Side-chain swaps in a minibinder against a bacterial methyltransferase domain protein

The target was a bacterial methyltransferase type 11 domain-containing protein.

Target sequence: MKLHLGSGKRFIPDFVHVDLATFPHIDYVQDIRKLTNFKTNSVTLIYACQVLEYFDREEIPEVLKEWKRVLKSKGILRLSVPNFEIICKLYQAGFRLDYFLGTLYGKWTVPNQTIYHKTTFDEQSLTAVLKTAGFKNIAKWDWRKTEHAAIDDYSQAYWPHMDKEKGILMNLNMQGTKP

Starting binder sequence: MKLIVAGLELDLDSDKVYEAVKAILESVGMENAEAVRHHVKVLIAKNAESSAEIRSYGRLIDRVIDEILSQ

Modelled complex:
């Protein structure tokens, strides 16, 4: 069983979709911080793109503990979040702040509310959070080599927009393995 | 730093950088100057070894393009 957490309108074949949104393809309409419908050691892969940065920084360890609970031994937690290091590099190159407001604040509408990013990551800090949660083999992943490569999402977000050949990837794609 | 932009060589360390950028803009059209500026800055961010290099080359490309457009 493979989970796609916070999937919204995106459909990935052979994944179980979990979101607060009510799109027809959502298998479980629920808060993804507690995976109460999923047994311990039942899941081979959790994919979460543009999710972790919406949680309070202080609650992330408990969320990761819950996600790790449902993963099998050698199960993978695959994450994609905005990459603060890339934002900084582009800003230092002379791009104005207003180019990054969308990436930094992450304004999004869900039923009955507007949500925003509550935290941000670079490679070091996301690695540290994953290590503290007890994940191993923490590394970047290549979206081209995944079973979901054909589904365009923020794990494939390049700047300039759509320039996947010459642009720079704006998201930090990192994964870890449950021992 | 040597870059390829629109199939043309751009050496940001050369005293010929103005002429190289001008040739690039002439080949793609001056209306595309902002796209060229942004692309060069992305290449700077990808290839630089330090924050100081990113800032220095970023300011350089801004000055050169602004001067060309002011003609």
């Amino acid at each position: 069983m493979k989970l796609h957490l916070g999937s919204g309108k995106r459909f990935i074949p052979d994944f179980v979709h979990v979101d607060l949104a009510t799109f027809p393809h959502i298998d479980y309409v629920q808060d993804i911080r507690k995976l109460t419908n999923f047994k311990t050691n039942s899941v081979t892969l959790i994919y979460a793109c543009q999710v972790l940065e919406y949680f309070d920084r202080e609650e992330i360890p408990e969320v990761l503990k819950e996600w790790k609970r449902v993963l099998k031994s050698k199960g993978i937690l695959r994450l994609s979040v905005p990459n603060f290091e890339i934002i900084c590099k582009l800003y230092q190159a002379g791009f104005r702040l207003d180019y990054f407001l969308g990436t930094l604040y992450g304004k999004w509408t869900v039923p009955n509310q507007t949500i925003y990013h509550k935290t941000t990551f670079d490679e070091q800090s996301l690695t540290a959070v994953l290590k503290t949660a007890g994940f191993k083999n923490i590394a970047k992943w290549d979206w081209r080599k995944t079973e979901h490569a054909a589904i365009d999402d923020y794990s494939q977000a390049y700047w300039p927009h759509m320039d996947k050949e010459k642009g720079i990837l704006m998201n930090l794609n990192m994964q870890g393995t449950k021992p | 730093m040597k870059l390829i932009v629109a199939g043309l060589e751009l050496d940001l360390d050369s005293d010929k950088v103005y002429e190289a950028v001008k040739a690039i803009l002439e080949s793609v059209g001056m209306e595309n100057a902002e796209a060229v500026r942004h692309h060069v800055k992305v290449l700077i961010a990808k290839n630089a070894e330090s924050s100081a290099e990113i800032r220095s080359y970023g300011r350089l490309i801004d000055r050169v393009i602004d001067e060309i457009l002011s003609q």

All structures and outcomes described here were computed, and none was measured in an experiment.

The first variant was K41Y/G58R. Binder K41, on helix 2, lay against target A93, G94 and F95 and hydrogen-bonded to the G94 backbone, while G58, on helix 3, only grazed A93. Predicted affinity fell sharply, and the starting design was kept. The variant could not be placed reliably on the target, so its contacts were unknown. Two bulkier side chains near A93 may have crowded the interface, but neither could be blamed alone.

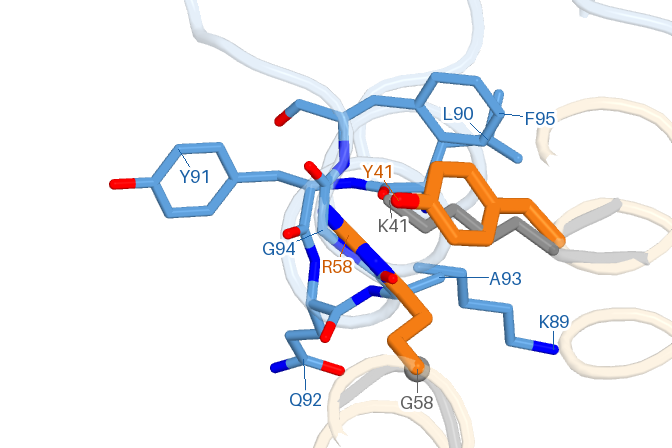
K41Y/G58R laid onto the earlier design's pose near target A93, G94 and F95, with old side chains gray, new ones orange and target residues blue. Throughout, dashed lines are the polar contacts of just the one model drawn; the description keeps to bonds found in a majority of the models.

H38W replaced a helix 2 histidine that touched target F95, Y99 and W159 and hydrogen-bonded to Y99. Predicted binding was stronger, making this the best design so far. Tryptophan kept the same aromatic neighbors without the hydrogen bond, and binder H39 lost touch with target K166. The larger ring probably covered the aromatic patch well enough to outweigh those losses.

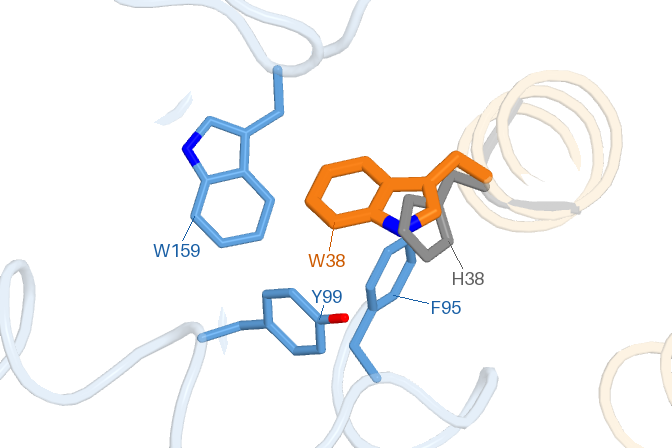
H38W beside target F95, Y99 and W159.

R55L changed a helix 3 arginine that rested against target Q92. The swap was expected to hurt and was dropped. Leucine hardly reached Q92, suggesting that a shorter, nonpolar side chain was a poor partner for the glutamine.

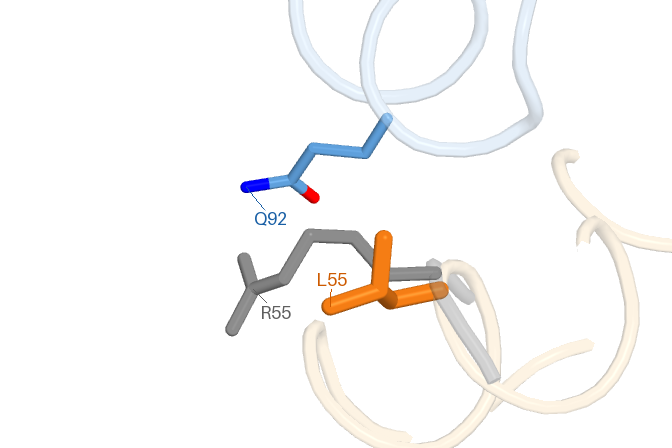
R55L with target Q92.

K46I swapped a helix 2 lysine that hydrogen-bonded to the backbone of target G167. The variant was a poorer predicted binder, so lysine stayed. Isoleucine touched target I168, but its side chain cannot donate a hydrogen bond, and the nonpolar contact apparently did not make up the difference.

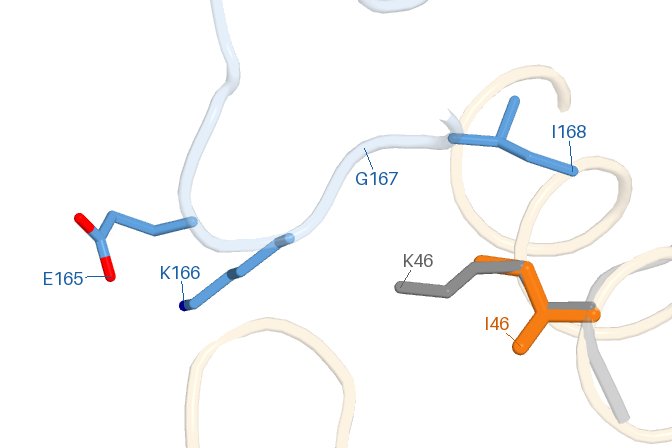
K46I near target K166, G167 and I168.

A35K/I65F altered positions on helices 2 and 3, neither in steady contact with the target. Predicted affinity rose, and both swaps were carried forward. The new residues made no steady target contact either, although binder H39 regained target K166. The contacts did not clearly explain the gain, and an indirect effect of either swap on the binder's helices was only a possibility.

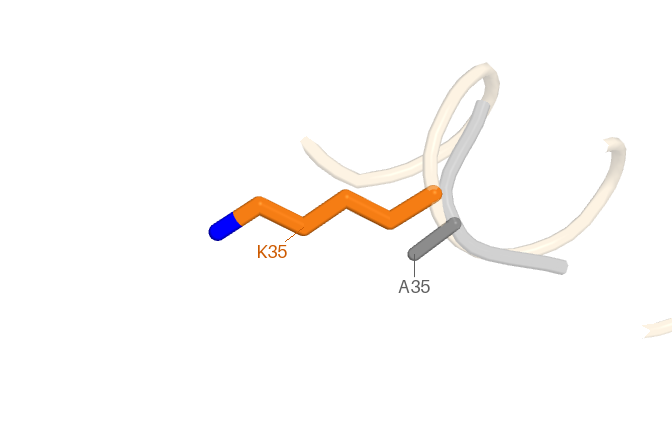
A35K, with no target residue close enough to be drawn.

V42I modified a helix 2 valine nestled among target F95, W159, P160, G167 and I168. This was a better predicted binder and became the best design so far. Isoleucine kept those neighbors except G167, and the hydrogen bond to target Q92 passed from binder S51 to R55. The extra carbon likely filled this largely hydrophobic pocket more snugly.

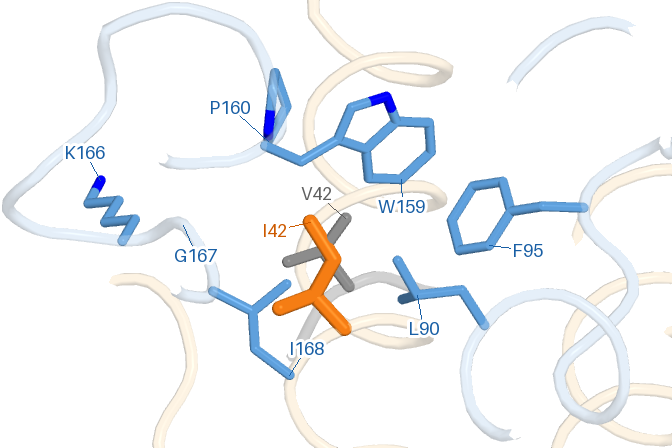
V42I among target F95, W159, P160 and I168.

W38K/A45V combined two helix 2 swaps. Binder W38 had been covering target F95, Y99, W159 and P160, and A45 touched target K89. Predicted binding was essentially unchanged, and the pair was not adopted. K38 held only F95, while V45 reached target L90 as well as K89. Nearby, binder K41 traded its G94 contact for a hydrogen bond to the target A93 backbone, and I42 lost target F95 and I168. A loss from one swap may have canceled a gain from the other.

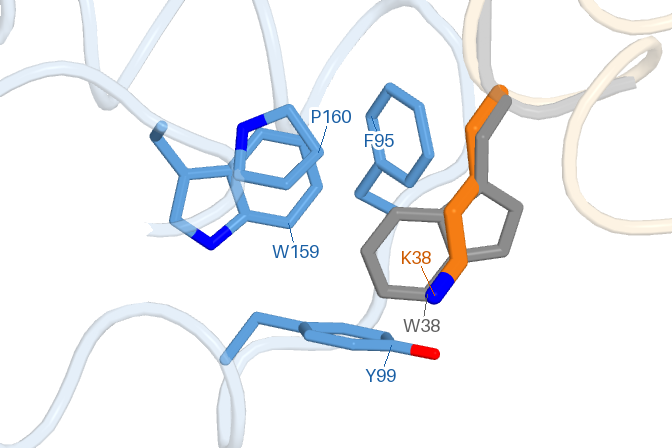
W38K from the paired swap, with target F95, Y99, W159 and P160.

W38K was then made alone, taking the same tryptophan off the target's aromatic patch. Predicted affinity fell, and W38 was retained. Lysine touched target F95 and Y99 and hydrogen-bonded to Y99, but missed W159 and P160. Losing that broad coverage was the likely cost. Comparison with the previous variant also implied that A45V had helped, at least alongside K38.

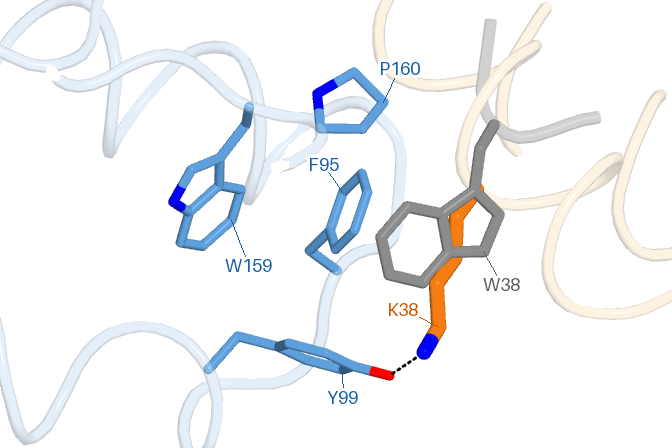
W38K alone, with target F95, Y99, W159 and P160.

W38Q put glutamine where the tryptophan spanned target F95, Y99, W159 and P160. The variant was expected to be a weaker binder and was set aside. Like lysine, glutamine reached only F95 and Y99 and hydrogen-bonded to the latter. In both single swaps, binder H39 also lost target K166, and R55 lost its hydrogen bond to target Q92. Histidine, lysine and glutamine had each bonded to Y99 yet trailed tryptophan, so ring surface seemed to matter more than that bond.

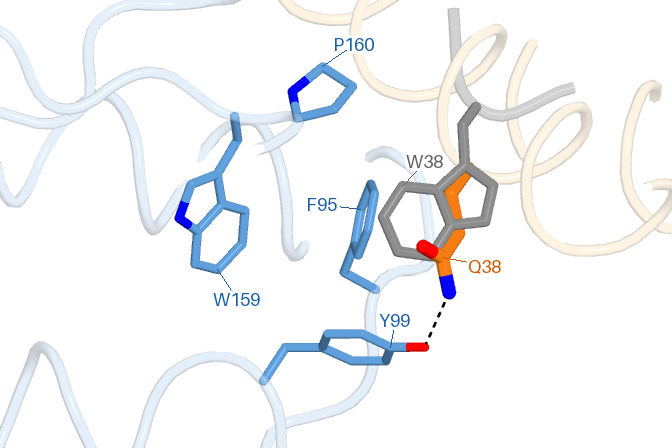
W38Q facing target F95, Y99, W159 and P160.

H39S/I42V changed the helix 2 histidine that leaned on target K166 and the isoleucine seated against target F95, W159, P160 and I168. Predicted binding was much weaker, and neither swap was kept. Serine left K166 and merely brushed P160, while valine recovered its earlier contacts. Valine had already trailed isoleucine here, and losing the histidine's contact plausibly added to the damage.

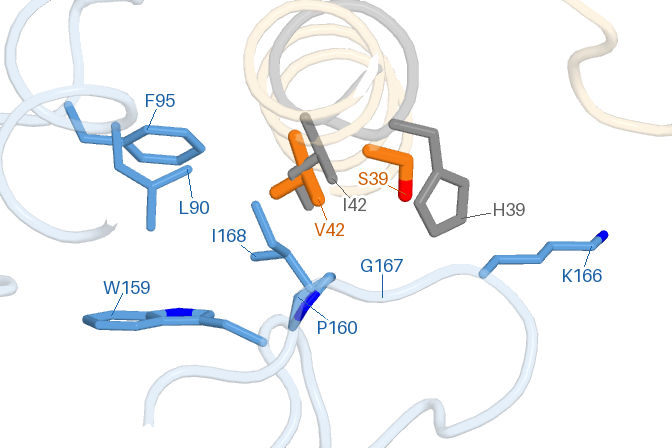
H39S/I42V near target F95, W159, P160, K166 and I168.

I42T replaced only that isoleucine, in its pocket of target F95, W159, P160 and I168. Predicted affinity fell steeply, so I42 remained. Threonine kept P160 and I168 but lost both aromatic partners. It is smaller and carries a hydroxyl, so it probably underfilled the pocket while placing a polar group in greasy surroundings.

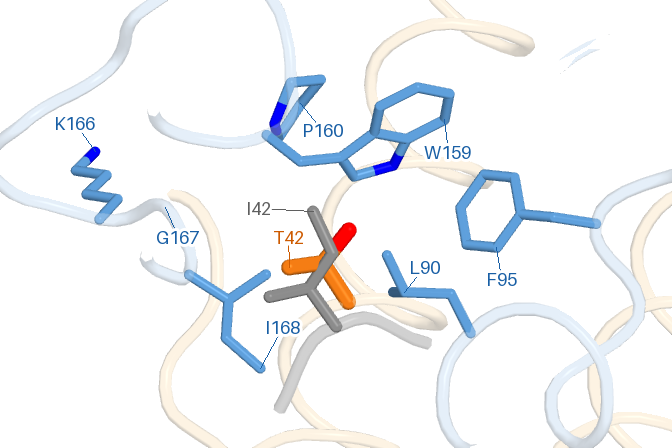
I42T among target F95, W159, P160 and I168.

A45V/R55Q swapped the alanine next to target K89 and the arginine that touched and hydrogen-bonded to target Q92. The pair was expected to help and became part of the best design so far. V45 contacted target K89, L90 and I168, and Q55 stayed against Q92 without the hydrogen bond. Binder K41 gained a hydrogen bond to the target A93 backbone, while I42 lost target F95. Added hydrophobic contact from valine fitted the earlier W38K comparison, but R55Q was never tried alone, so the credit could not be divided.

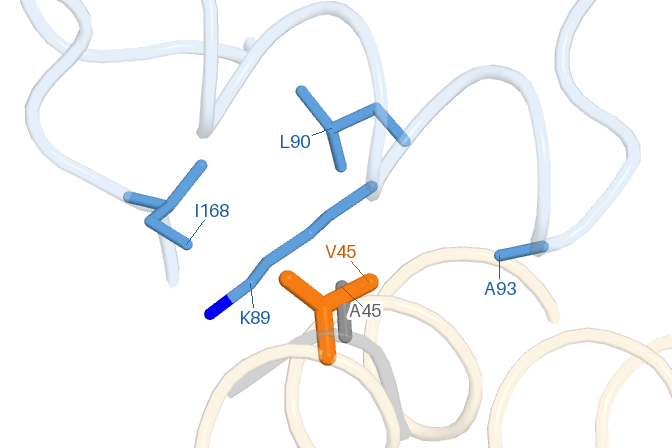
A45V beside target K89, L90, A93 and I168.

W38S/K46I replaced the tryptophan on target F95, Y99, W159 and P160, along with the lysine that touched target I168 and bonded to the G167 backbone. The result was a poorer predicted binder and was discarded. Serine retained only F95, and isoleucine only I168. Earlier single swaps at both positions had lowered predicted affinity, so lost aromatic coverage and the missing backbone bond may both have contributed.

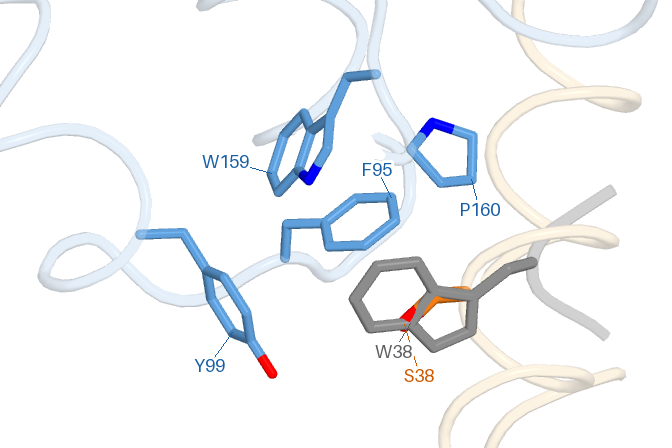
W38S with target F95, Y99, W159 and P160.

I54E changed a helix 3 isoleucine lying along the target helix at K89, Q92 and A93. The swap was expected to hurt badly and was not kept. No dependable bound arrangement emerged, leaving no new contacts to inspect. Glutamate could in principle pair with K89, but the cost of burying a charge in place of a hydrophobic side chain probably dominated.

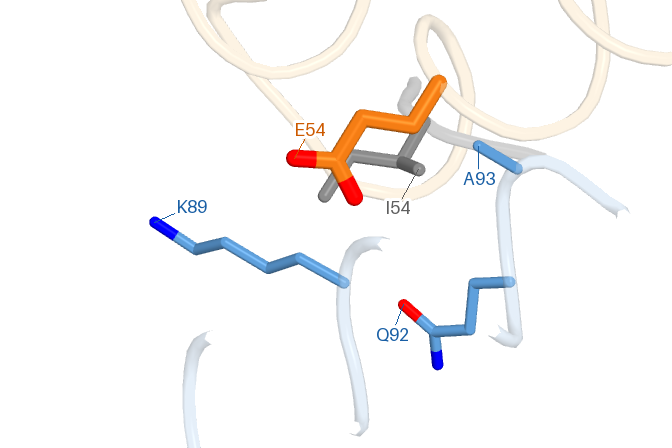
I54E near target K89, Q92 and A93.

I42V/D62G altered the isoleucine then touching target W159, P160, G167 and I168, plus a helix 3 aspartate that skimmed target A93 and G94. Predicted binding was far weaker, and the best design so far stood. Valine touched target F95, G167 and I168 but not W159 or P160, and glycine made no lasting contact. Binder K41 also lost its A93 hydrogen bond and its G94 contact. Poorer pocket filling and a helix loosened by glycine were both plausible causes.

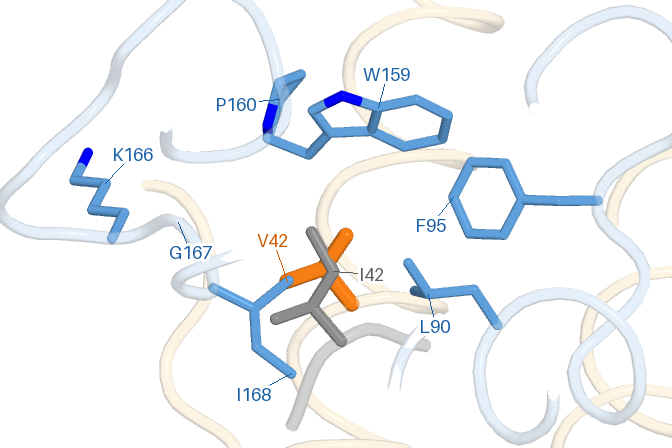
I42V among target F95, W159, P160, G167 and I168.

H39W/S51T swapped the histidine against target K166 and a helix 3 serine that hydrogen-bonded to target Q92. This variant was expected to be a much weaker binder and was dropped. Tryptophan reached target P160, K166 and G167, but threonine had no steady contact, and binder K41 lost its bond to target A93. The large ring may have shifted helix 2, or the lost Q92 bond may have mattered. Either way, wider contact at position 39 did not rescue the pair.

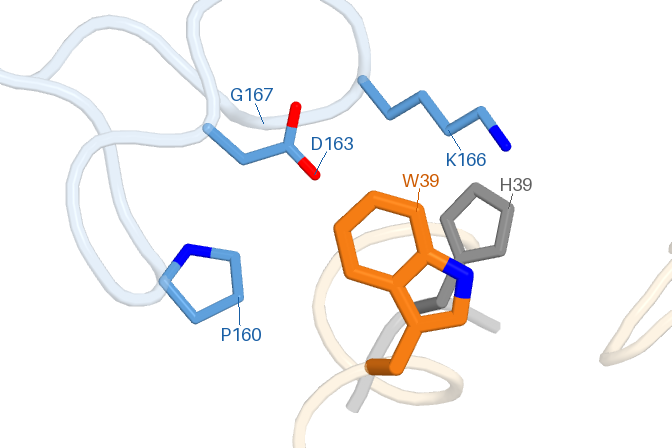
H39W beside target P160, D163, K166 and G167.

The best design overall carried A35K/H38W/V42I/A45V/R55Q/I65F. It was a far better predicted binder than the starting design, and its interface was modelled with confidence.

Final binder sequence: MKLIVAGLELDLDSDKVYEAVKAILESVGMENAEKVRWHVKILIVKNAESSAEIQSYGRLIDRVFDEILSQ

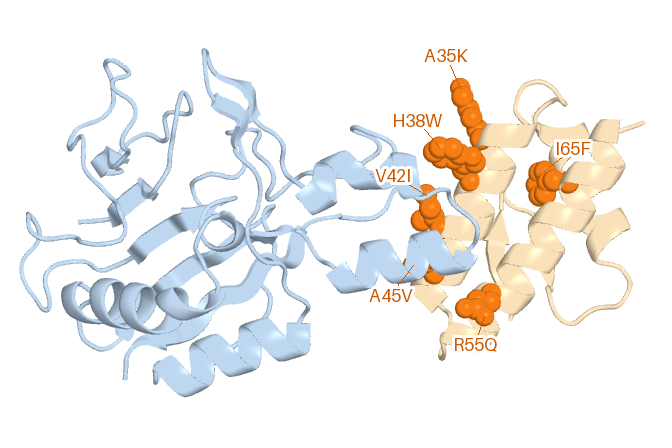
The final complex, with the target pale blue, the binder pale orange and side chains that differ from the start as orange spheres.

Taken together, the predictions favored a hydrophobic ridge on binder helix 2. That meant tryptophan at 38 across target F95, Y99, W159 and P160, isoleucine at 42 against target W159, P160 and I168, and probably valine at 45 against target K89, L90 and I168. On helix 3, they preferred isoleucine to glutamate at 54, facing target K89, Q92 and A93.

Around that core, the favored design used polar side chains. Binder K41 and K46 bonded to the target backbone at A93 and G167, H39 met target K166, and S51 and Q55 met target Q92. The case for K41, H39 and S51 was less certain because they were changed only in pairs, and the benefit of A35K/I65F remained unexplained.

The predictions disfavored smaller or polar residues at binder positions 38 and 42, a negative charge at 54, and the branched nonpolar replacements tried at 46 and 55. They also went strongly against the pairs that added bulk at 41 and 58, combined tryptophan at 39 with threonine at 51, or joined valine at 42 to serine at 39 or glycine at 62.